User: A glutamate sits among the alanines and leucines of a helix on my target, a rhodanese-like domain-containing protein from Dasania marina. What does this site want from a minibinder?

Target: MKYPHVVSSVTPVQAKTLINSHDYSYLDVRTREEFSEGNVGGSVNIPLYFSIAIEEQLNNDFIADVAGVFERDSLIVVACKSGARSLAACELMLNAGFSGVVNMRGGFFGLRCDKTGAVIDKGWLDYYL

Starting binder: QSPEENLRIEKGSPQYYMALILFQIFLAREEGETVDITPENITKGIKARNPSLSEEEIRRVVEEYFRENPERVEKYRRPGR

Folding the sequences together gives this model.
């Protein structure tokens, strides 16, 4: 199977505008535990992975779960902790025909360089809490 | 309604491997600058998280992905690396 395209990404500032002014929904693909500990109000939680531990925990029903909540033309900002899981989720969703998806860079918590501590991408919390 | 009837990601399917490869690439980005995004490193990462999968099969699928998607692999690399 070929994977021919790159997912469009937005910053949290752009994501908030899309949600507030353009009918985008926020899809949180973090685990249920992560979601319960803090999330964007009004967001939908559909985990891509039930755990991110060494042992595999991919949600084999991820696309079915998304299709149970959203239509193929739905406008969706997809987010996780820092942007990795949500980018993978977007690729899967695009491959399944969800044409209105964008990835939120930095996710809920942001992405920082482990070696220097430098902010690579600010997260939702860096802007809105 | 046929899209909903075929939406399960079956273990071992192309979509299953796409999810594993893409996630592993982005985990490599998050583990700092010491993990190069290469077929070997992605294969090892997938095997470690999915011990029931054959390493030979993982390697074959990963090498095919890198060969067929070089521009995508480059665009998913960490900015500034």

Model: Everything said here about binding, structures and outcomes alike, is computed rather than measured. The starting binder, our initial working design, lays its first helix across that glutamate, target Glu91, and its hydrophobic neighbours.

User: In the binder's loops, Arg8 rests against target Asn60, while Pro51 has no steady contact. True or false: R8E+P51W binds less tightly than the working design.

Model: True, it is predicted to bind less tightly. No reliable pose emerges, so the cause is unclear.

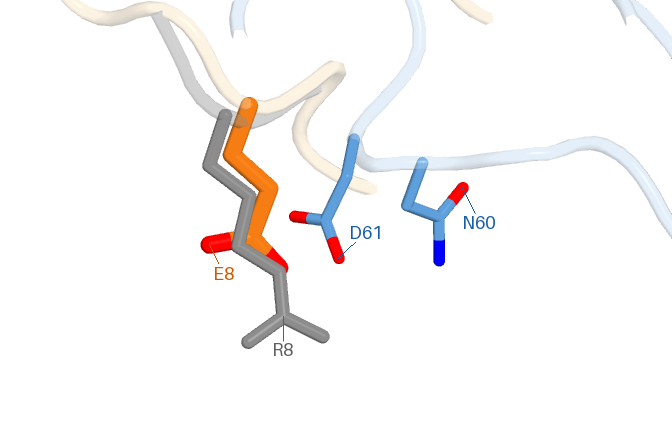
R8E near target Asn60 and Asp61, with the old side chain gray, the new one orange and target residues blue. Each close-up shows one of several predicted models, with close polar atoms joined by dashes; only those that persist from model to model count as bonds in the text.

User: Binder Arg49, in the second helix, hydrogen-bonds to the target's Ile52 backbone, and neighbouring Asn50 grazes target Glu56. Is R49L+N50R harmful or helpful?

Model: Harmful, the prediction suggests. The pose is uncertain, but leucine's side chain cannot replace arginine's hydrogen bond.

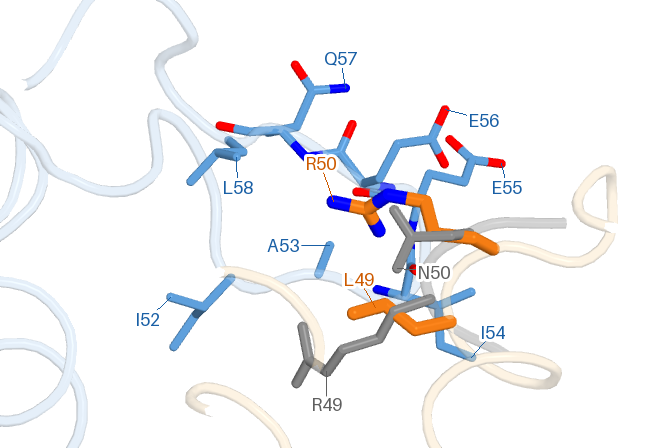
R49L+N50R overlaid on the earlier pose, near target Ile52 and Glu56.

User: Binder loop residues Pro3, Leu7 and Ile9 respectively brush target Arg72, touch Ala64, and meet Asn60 and Leu92. Does P3G+L7Q+I9L damage the interface?

Model: Yes, predicted binding suffers, with no dependable pose. A floppier, more polar loop may settle less readily.

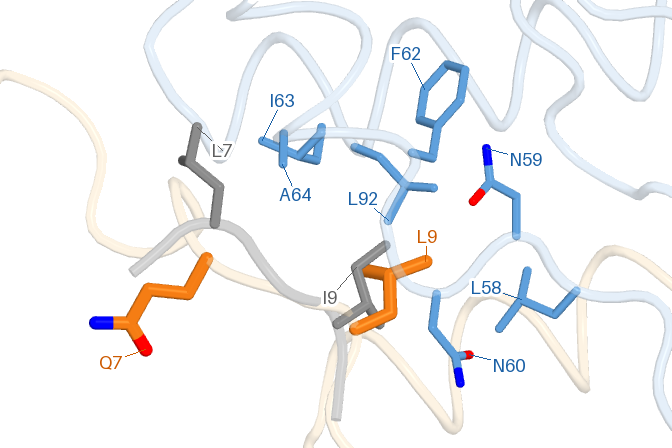
I9L and L7Q near target Asn60, Ala64 and Leu92.

User: In the binder's first helix, Ala19 meets target Tyr49, Leu58 and Leu92, Leu22 meets target Ala88 and Glu91, and Arg29 skims target Leu87. Is binding worse or better with A19G+L22M+R29F?

Model: Worse, as modelled, and the placement is unresolved. Glycine may destabilize this central helix.

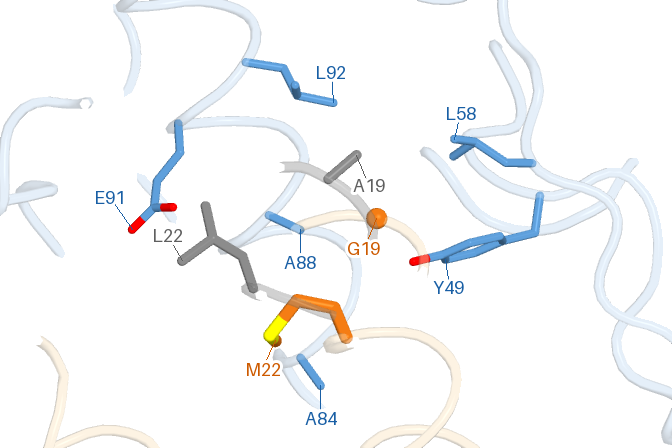
A19G and L22M near target Leu58, Ala88 and Leu92.

User: Binder Ile9 pairs backbones with target Asn60, and binder Arg49 bonds to target Ile52. Does I9N+R49M bind more tightly?

Model: No, computed binding is weaker. Without a trustworthy pose, lost hydrophobic packing or hydrogen bonding is only a guess.

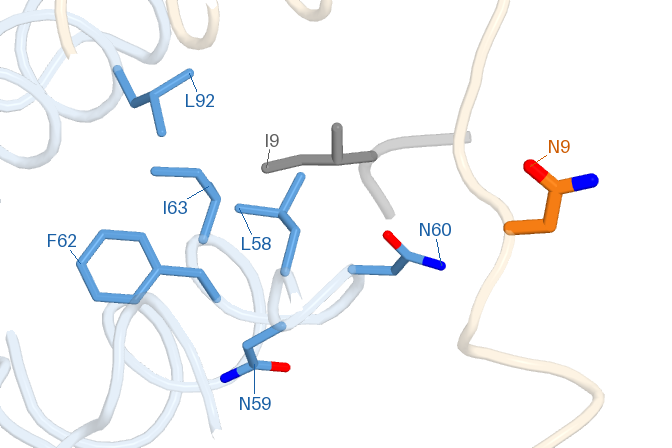
I9N overlaid on the earlier pose, near target Asn60 and Leu92.

User: Binder Thr34, in a loop, grazes target Lys115, and Glu68, in the third helix, grazes target Met1 and Lys2. True or false: T34W+E68Q weakens binding.

Model: True, by prediction. The candidate finds no clear pose, which those faint contacts don't explain.

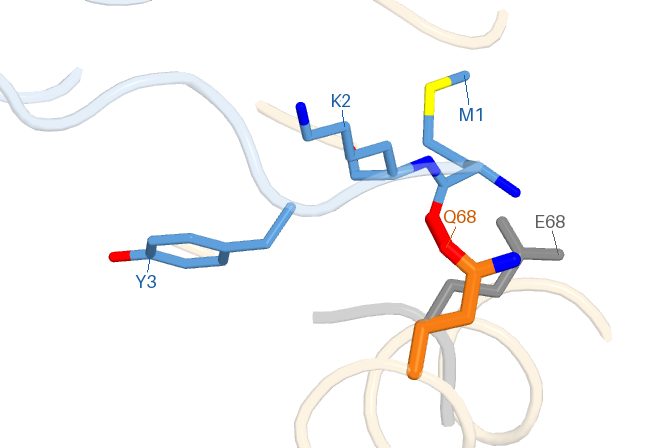
E68Q near target Met1, Lys2 and Tyr3.

User: Binder Tyr16 touches target Leu58, binder Ala48 has no steady partner, and fourth-helix Tyr76 meets target Val6, Leu87 and Glu91. Is Y16A+A48G+Y76R harmful or helpful?

Model: Harmful in the model, so the start remains the working design. No pose is convincing; removing aromatic rings may cost packing.

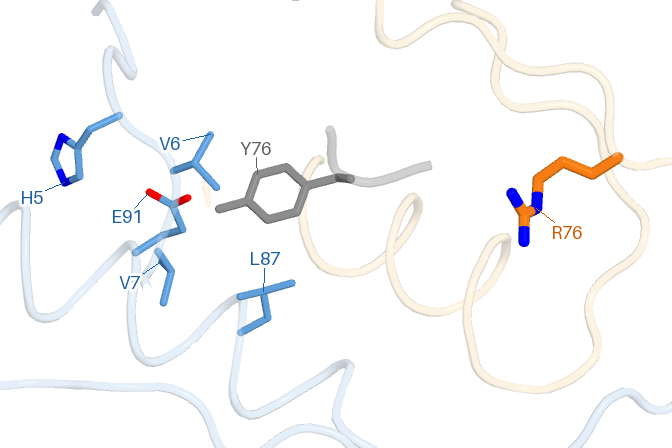
Y76R overlaid on the earlier pose, near target Val6, Leu87 and Glu91.

User: In the binder's first helix, Leu20 lacks a steady contact, Phe26 lies on target Ala84 and Leu87, and Glu31 brushes target Asp114. Does L20H+F26Y+E31R damage the interface?

Model: No, predicted binding improves greatly, and this becomes the working design. Binder His20 hydrogen-bonds to target Tyr49 and Glu56. Binder Tyr26 keeps the ring's packing, reaches target Ala88 and bonds to Glu91, which loses its bond to binder Tyr76. Binder Arg31 stays peripheral. Rings that both pack and hydrogen-bond probably suit this mixed surface, though no change is isolated.

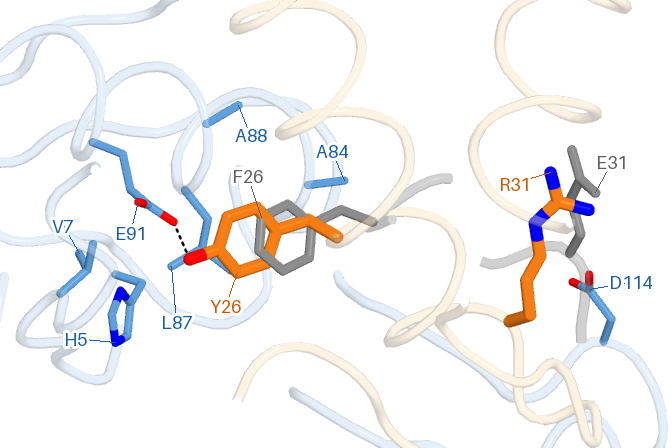
F26Y and E31R with target Leu87, Glu91 and Asp114.

User: Binder Arg8 and Arg72 now form salt bridges with target Asp61 and Glu91, while binder His20 holds target Tyr49 and Glu56. Is binding worse or better with R8K+H20Y+R72H?

Model: Far worse by prediction, with no settled pose. Mostly neutral histidine is a poor salt-bridge partner, and tyrosine may not fit at position 20.

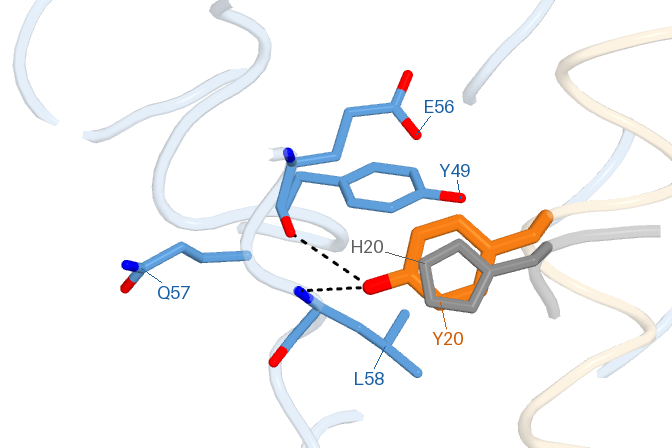
H20Y near target Tyr49 and Glu56.

User: Binder Tyr16 lies against target Leu58, and fourth-helix Arg72 meets target His5 and Glu91. Does Y16I+R72I bind more tightly?

Model: No, modelled binding is much weaker. Binder Ile16 reaches target Leu58 and Leu92, but the pose shifts and binder His20 leaves target Tyr49. Binder Ile72 holds nothing steadily, so the missing salt bridge is a suspect.

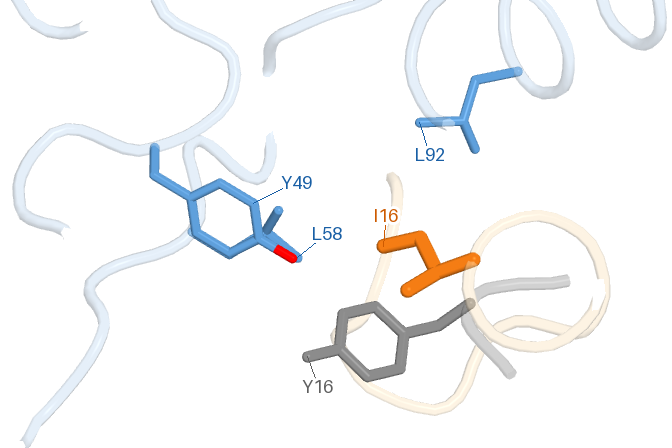
Y16I near target Leu58 and Leu92, with the old binder overlaid on the new pose.

User: Binder Leu7 touches target Ile63, while binder Asn50 and Glu68 hydrogen-bond to target Glu56 and Met1 respectively. True or false: L7V+N50D+E68L binds less tightly.

Model: True, far less tightly as computed. Binder Val7 still packs, but both bonds vanish, and binder His20 also loses target Glu56. Aspartate may repel that glutamate.

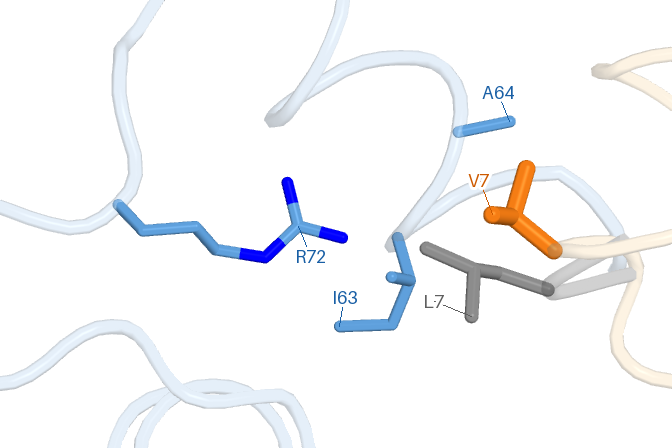
L7V near target Ile63 and Ala64.

User: Binder Ile9 pairs with target Asn60, binder Glu71 meets target Lys2 and His5, and binder Arg72 bridges to target Glu91. Is I9A+E71D+R72K harmful or helpful?

Model: Neither, the prediction suggests, so the working design stays. Binder Asp71 disengages, but Ala9 keeps the backbone pairing and Lys72 the salt bridge, which may suffice.

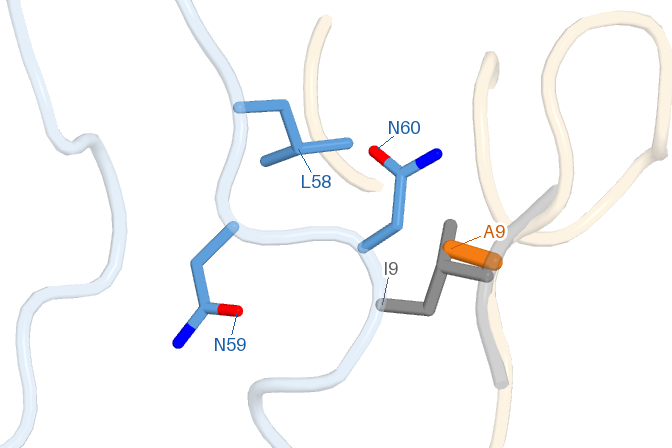
I9A near target Leu58 and Asn60.

User: Binder Glu30 hydrogen-bonds to target Ser82 and the Ala84 backbone, and binder Asn69 to the target's Met1 backbone. Can you tell me whether E30Q+N69Q damages the interface?

Model: Yes, binding is expected to suffer. Those bonds disappear: binder Gln30 pairs backbones with target Asp114, and binder Gln69 leans on target Tyr3, apparently a poor trade.

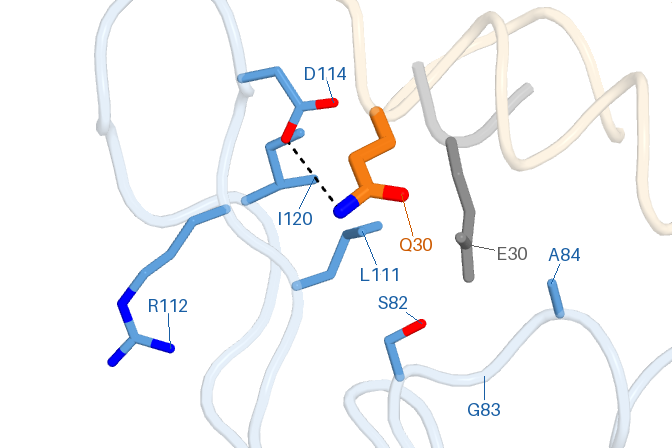
E30Q near target Ser82, Leu111 and Asp114.

User: Binder Glu30 also touches target Leu111, while third-helix Glu64 has no steady partner. Is binding worse or better with E30D+E64Q?

Model: Neither; predicted binding is about unchanged, and the candidate is not kept. Binder Asp30 retains only target Leu111. The glutamate's hydrogen bonds thus seem dispensable, hinting that the previous loss involves its charge or binder Asn69.

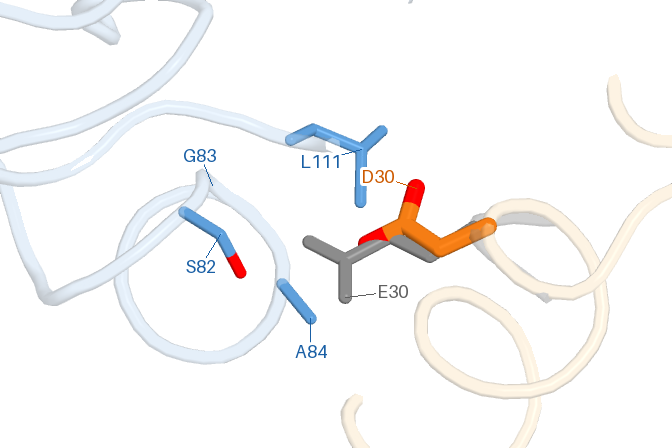
E30D near target Ser82, Ala84 and Leu111.

User: Binder Leu22 nestles among target Tyr3, Ala88, Glu91 and Leu92, and binder Arg49 and Arg72 bridge to target Glu56 and Glu91. Does L22A+R49V+R72Q bind more tightly?

Model: No, computed binding is far weaker. Binder Ala22 reaches only target Ala88, both salt bridges go, and the pose shifts, breaking binder His20's hydrogen bonds. Lost bulk and charge may both contribute.

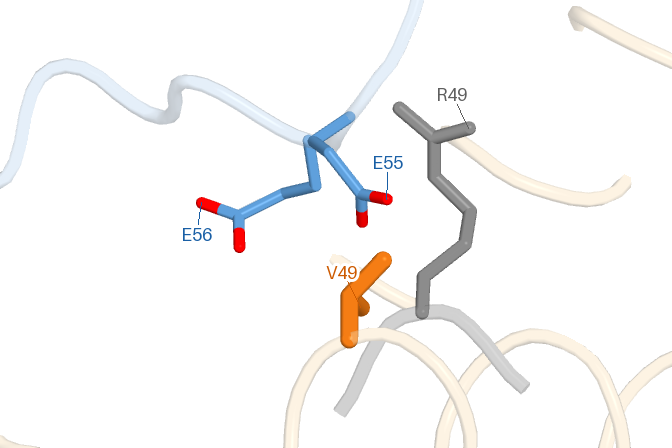
R49V near target Glu55 and Glu56, with the old binder overlaid on the new pose.

User: Gln15 and Lys75, in the binder's first and fourth helices, now have no steady contacts. True or false: Q15A+K75E binds less tightly.

Model: False; it is predicted to bind more tightly, and both changes carry forward. Binder Glu75 touches target Val6, and binder Tyr76 regains its bond to target Glu91. The fourth helix may sit better, though neither change can be credited alone.

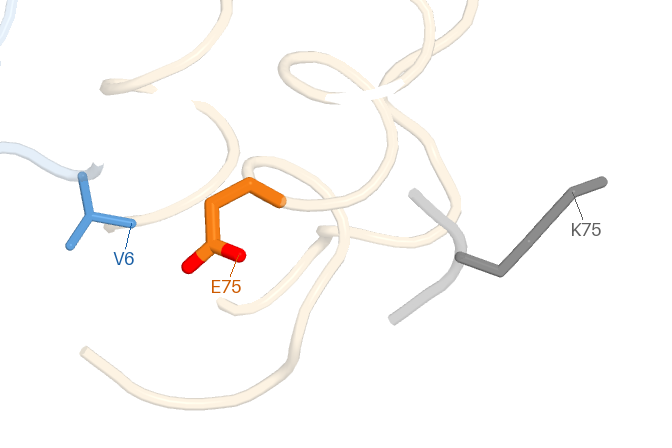
K75E near target Val6, with the old binder overlaid on the new pose.

User: In the binder's loops, Arg8 bridges to target Asp61, Asn50 bonds to target Glu56, and Arg81's backbone bonds to target Arg105. Is R8M+N50Y+R81E harmful or helpful?

Model: Very harmful, as modelled. No reliable pose remains, perhaps because the target's acidic residues lose suitable partners.

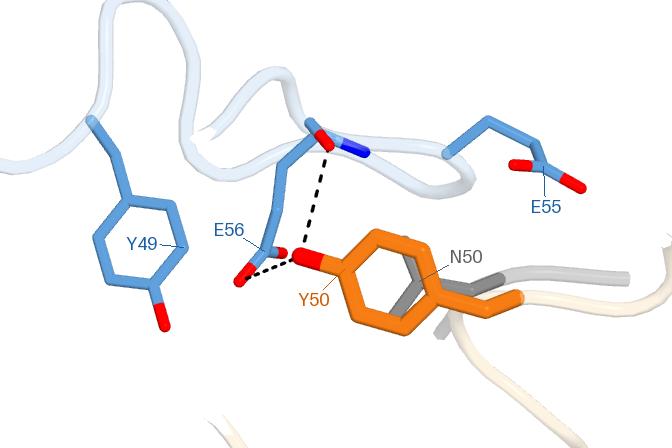
N50Y near target Tyr49, Glu55 and Glu56.

User: Binder Ile9, His20 and Tyr26 hydrogen-bond to target Asn60, to Tyr49 and Glu56, and to Glu91, respectively. Does I9R+H20L+Y26H damage the interface?

Model: Yes, predicted binding suffers. Binder His26 still bonds to target Glu91, but binder Leu20 merely touches target Tyr49, and binder Arg9 disengages. The losses at positions 9 and 20 seem the likelier cause.

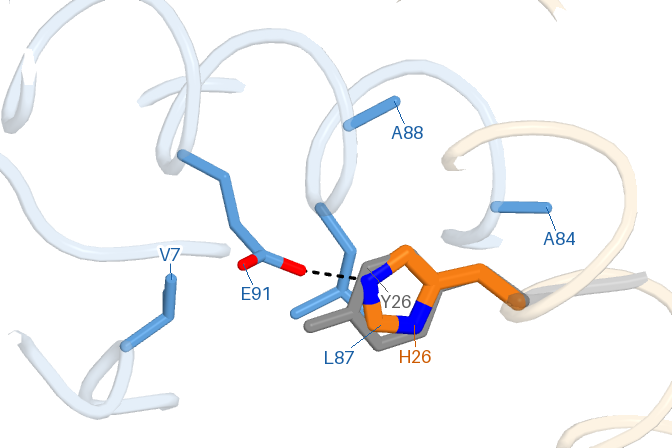
Y26H near target Leu87, Ala88 and Glu91.

User: Binder Asn6 has no steady contact, binder Ile9 meets target Asn60, and binder Ala19 touches target Leu58. Is binding worse or better with N6L+I9F+A19P?

Model: Better by prediction, and all three are kept. Binder Phe9 preserves the backbone pairing and spreads over target Leu58, Ile63 and Leu92. Binder Pro19 meets target Leu58 and Leu92, while binder Leu6 grazes target Ile63. Fuller coverage of this hydrophobic patch probably helps, despite proline's tendency to disturb helices.

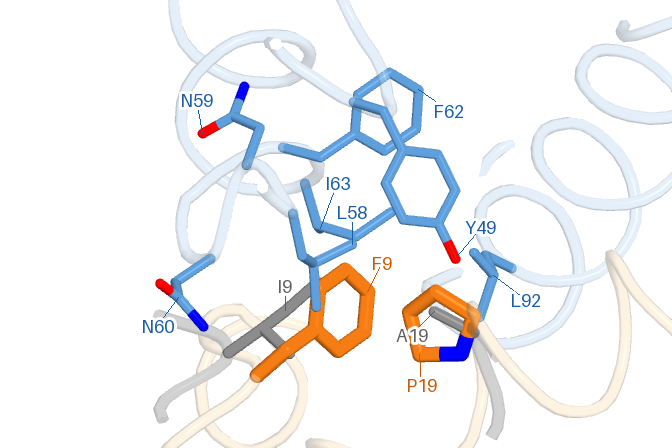
I9F and A19P near target Leu58, Ile63 and Leu92.

User: Which design is best overall?

Model: The one carrying N6L+I9F+Q15A+A19P+L20H+F26Y+E31R+K75E, predicted to bind far better than the start, with a confidently modelled interface.

Final binder: QSPEELLRFEKGSPAYYMPHILFQIYLARERGETVDITPENITKGIKARNPSLSEEEIRRVVEEYFRENPERVEEYRRPGR

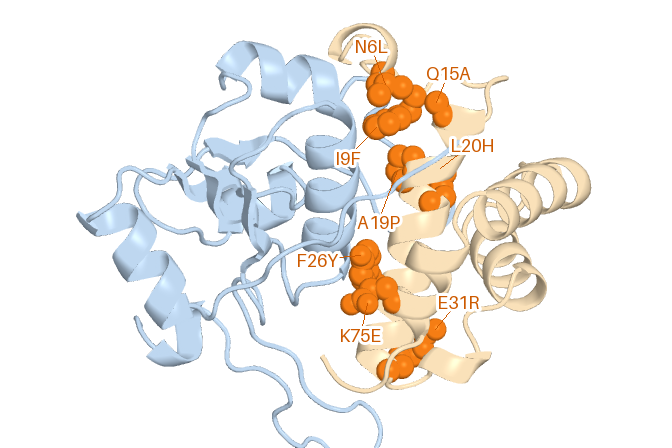
The final complex, with the target pale blue, the binder pale orange and side chains differing from the start as orange spheres.

User: So what does this target want?

Model: The predictions favor hydrophobic packing edged with polar partners for the target's acids, though the changes come in groups, so individual roles are inferred. Binder Phe9, Pro19, Leu22 and Phe23 cover the surface around target Tyr49, Leu58, Ala88 and Leu92. Target Glu91 suits a positive charge at binder position 72 and hydrogen-bonding rings at 26 and 76. Target Glu56 suits binder His20, Arg49 and Asn50, while target Asn60 and Asp61 pair with the backbone at binder position 9 and with binder Arg8.

Shorter side chains of like charge appear tolerated at binder positions 30, 71 and 72. The predictions disfavor candidates that remove the charge at 49 or 72, replace binder Arg8, His20 or Asn50, shrink binder Leu22, or put a polar side chain at position 9.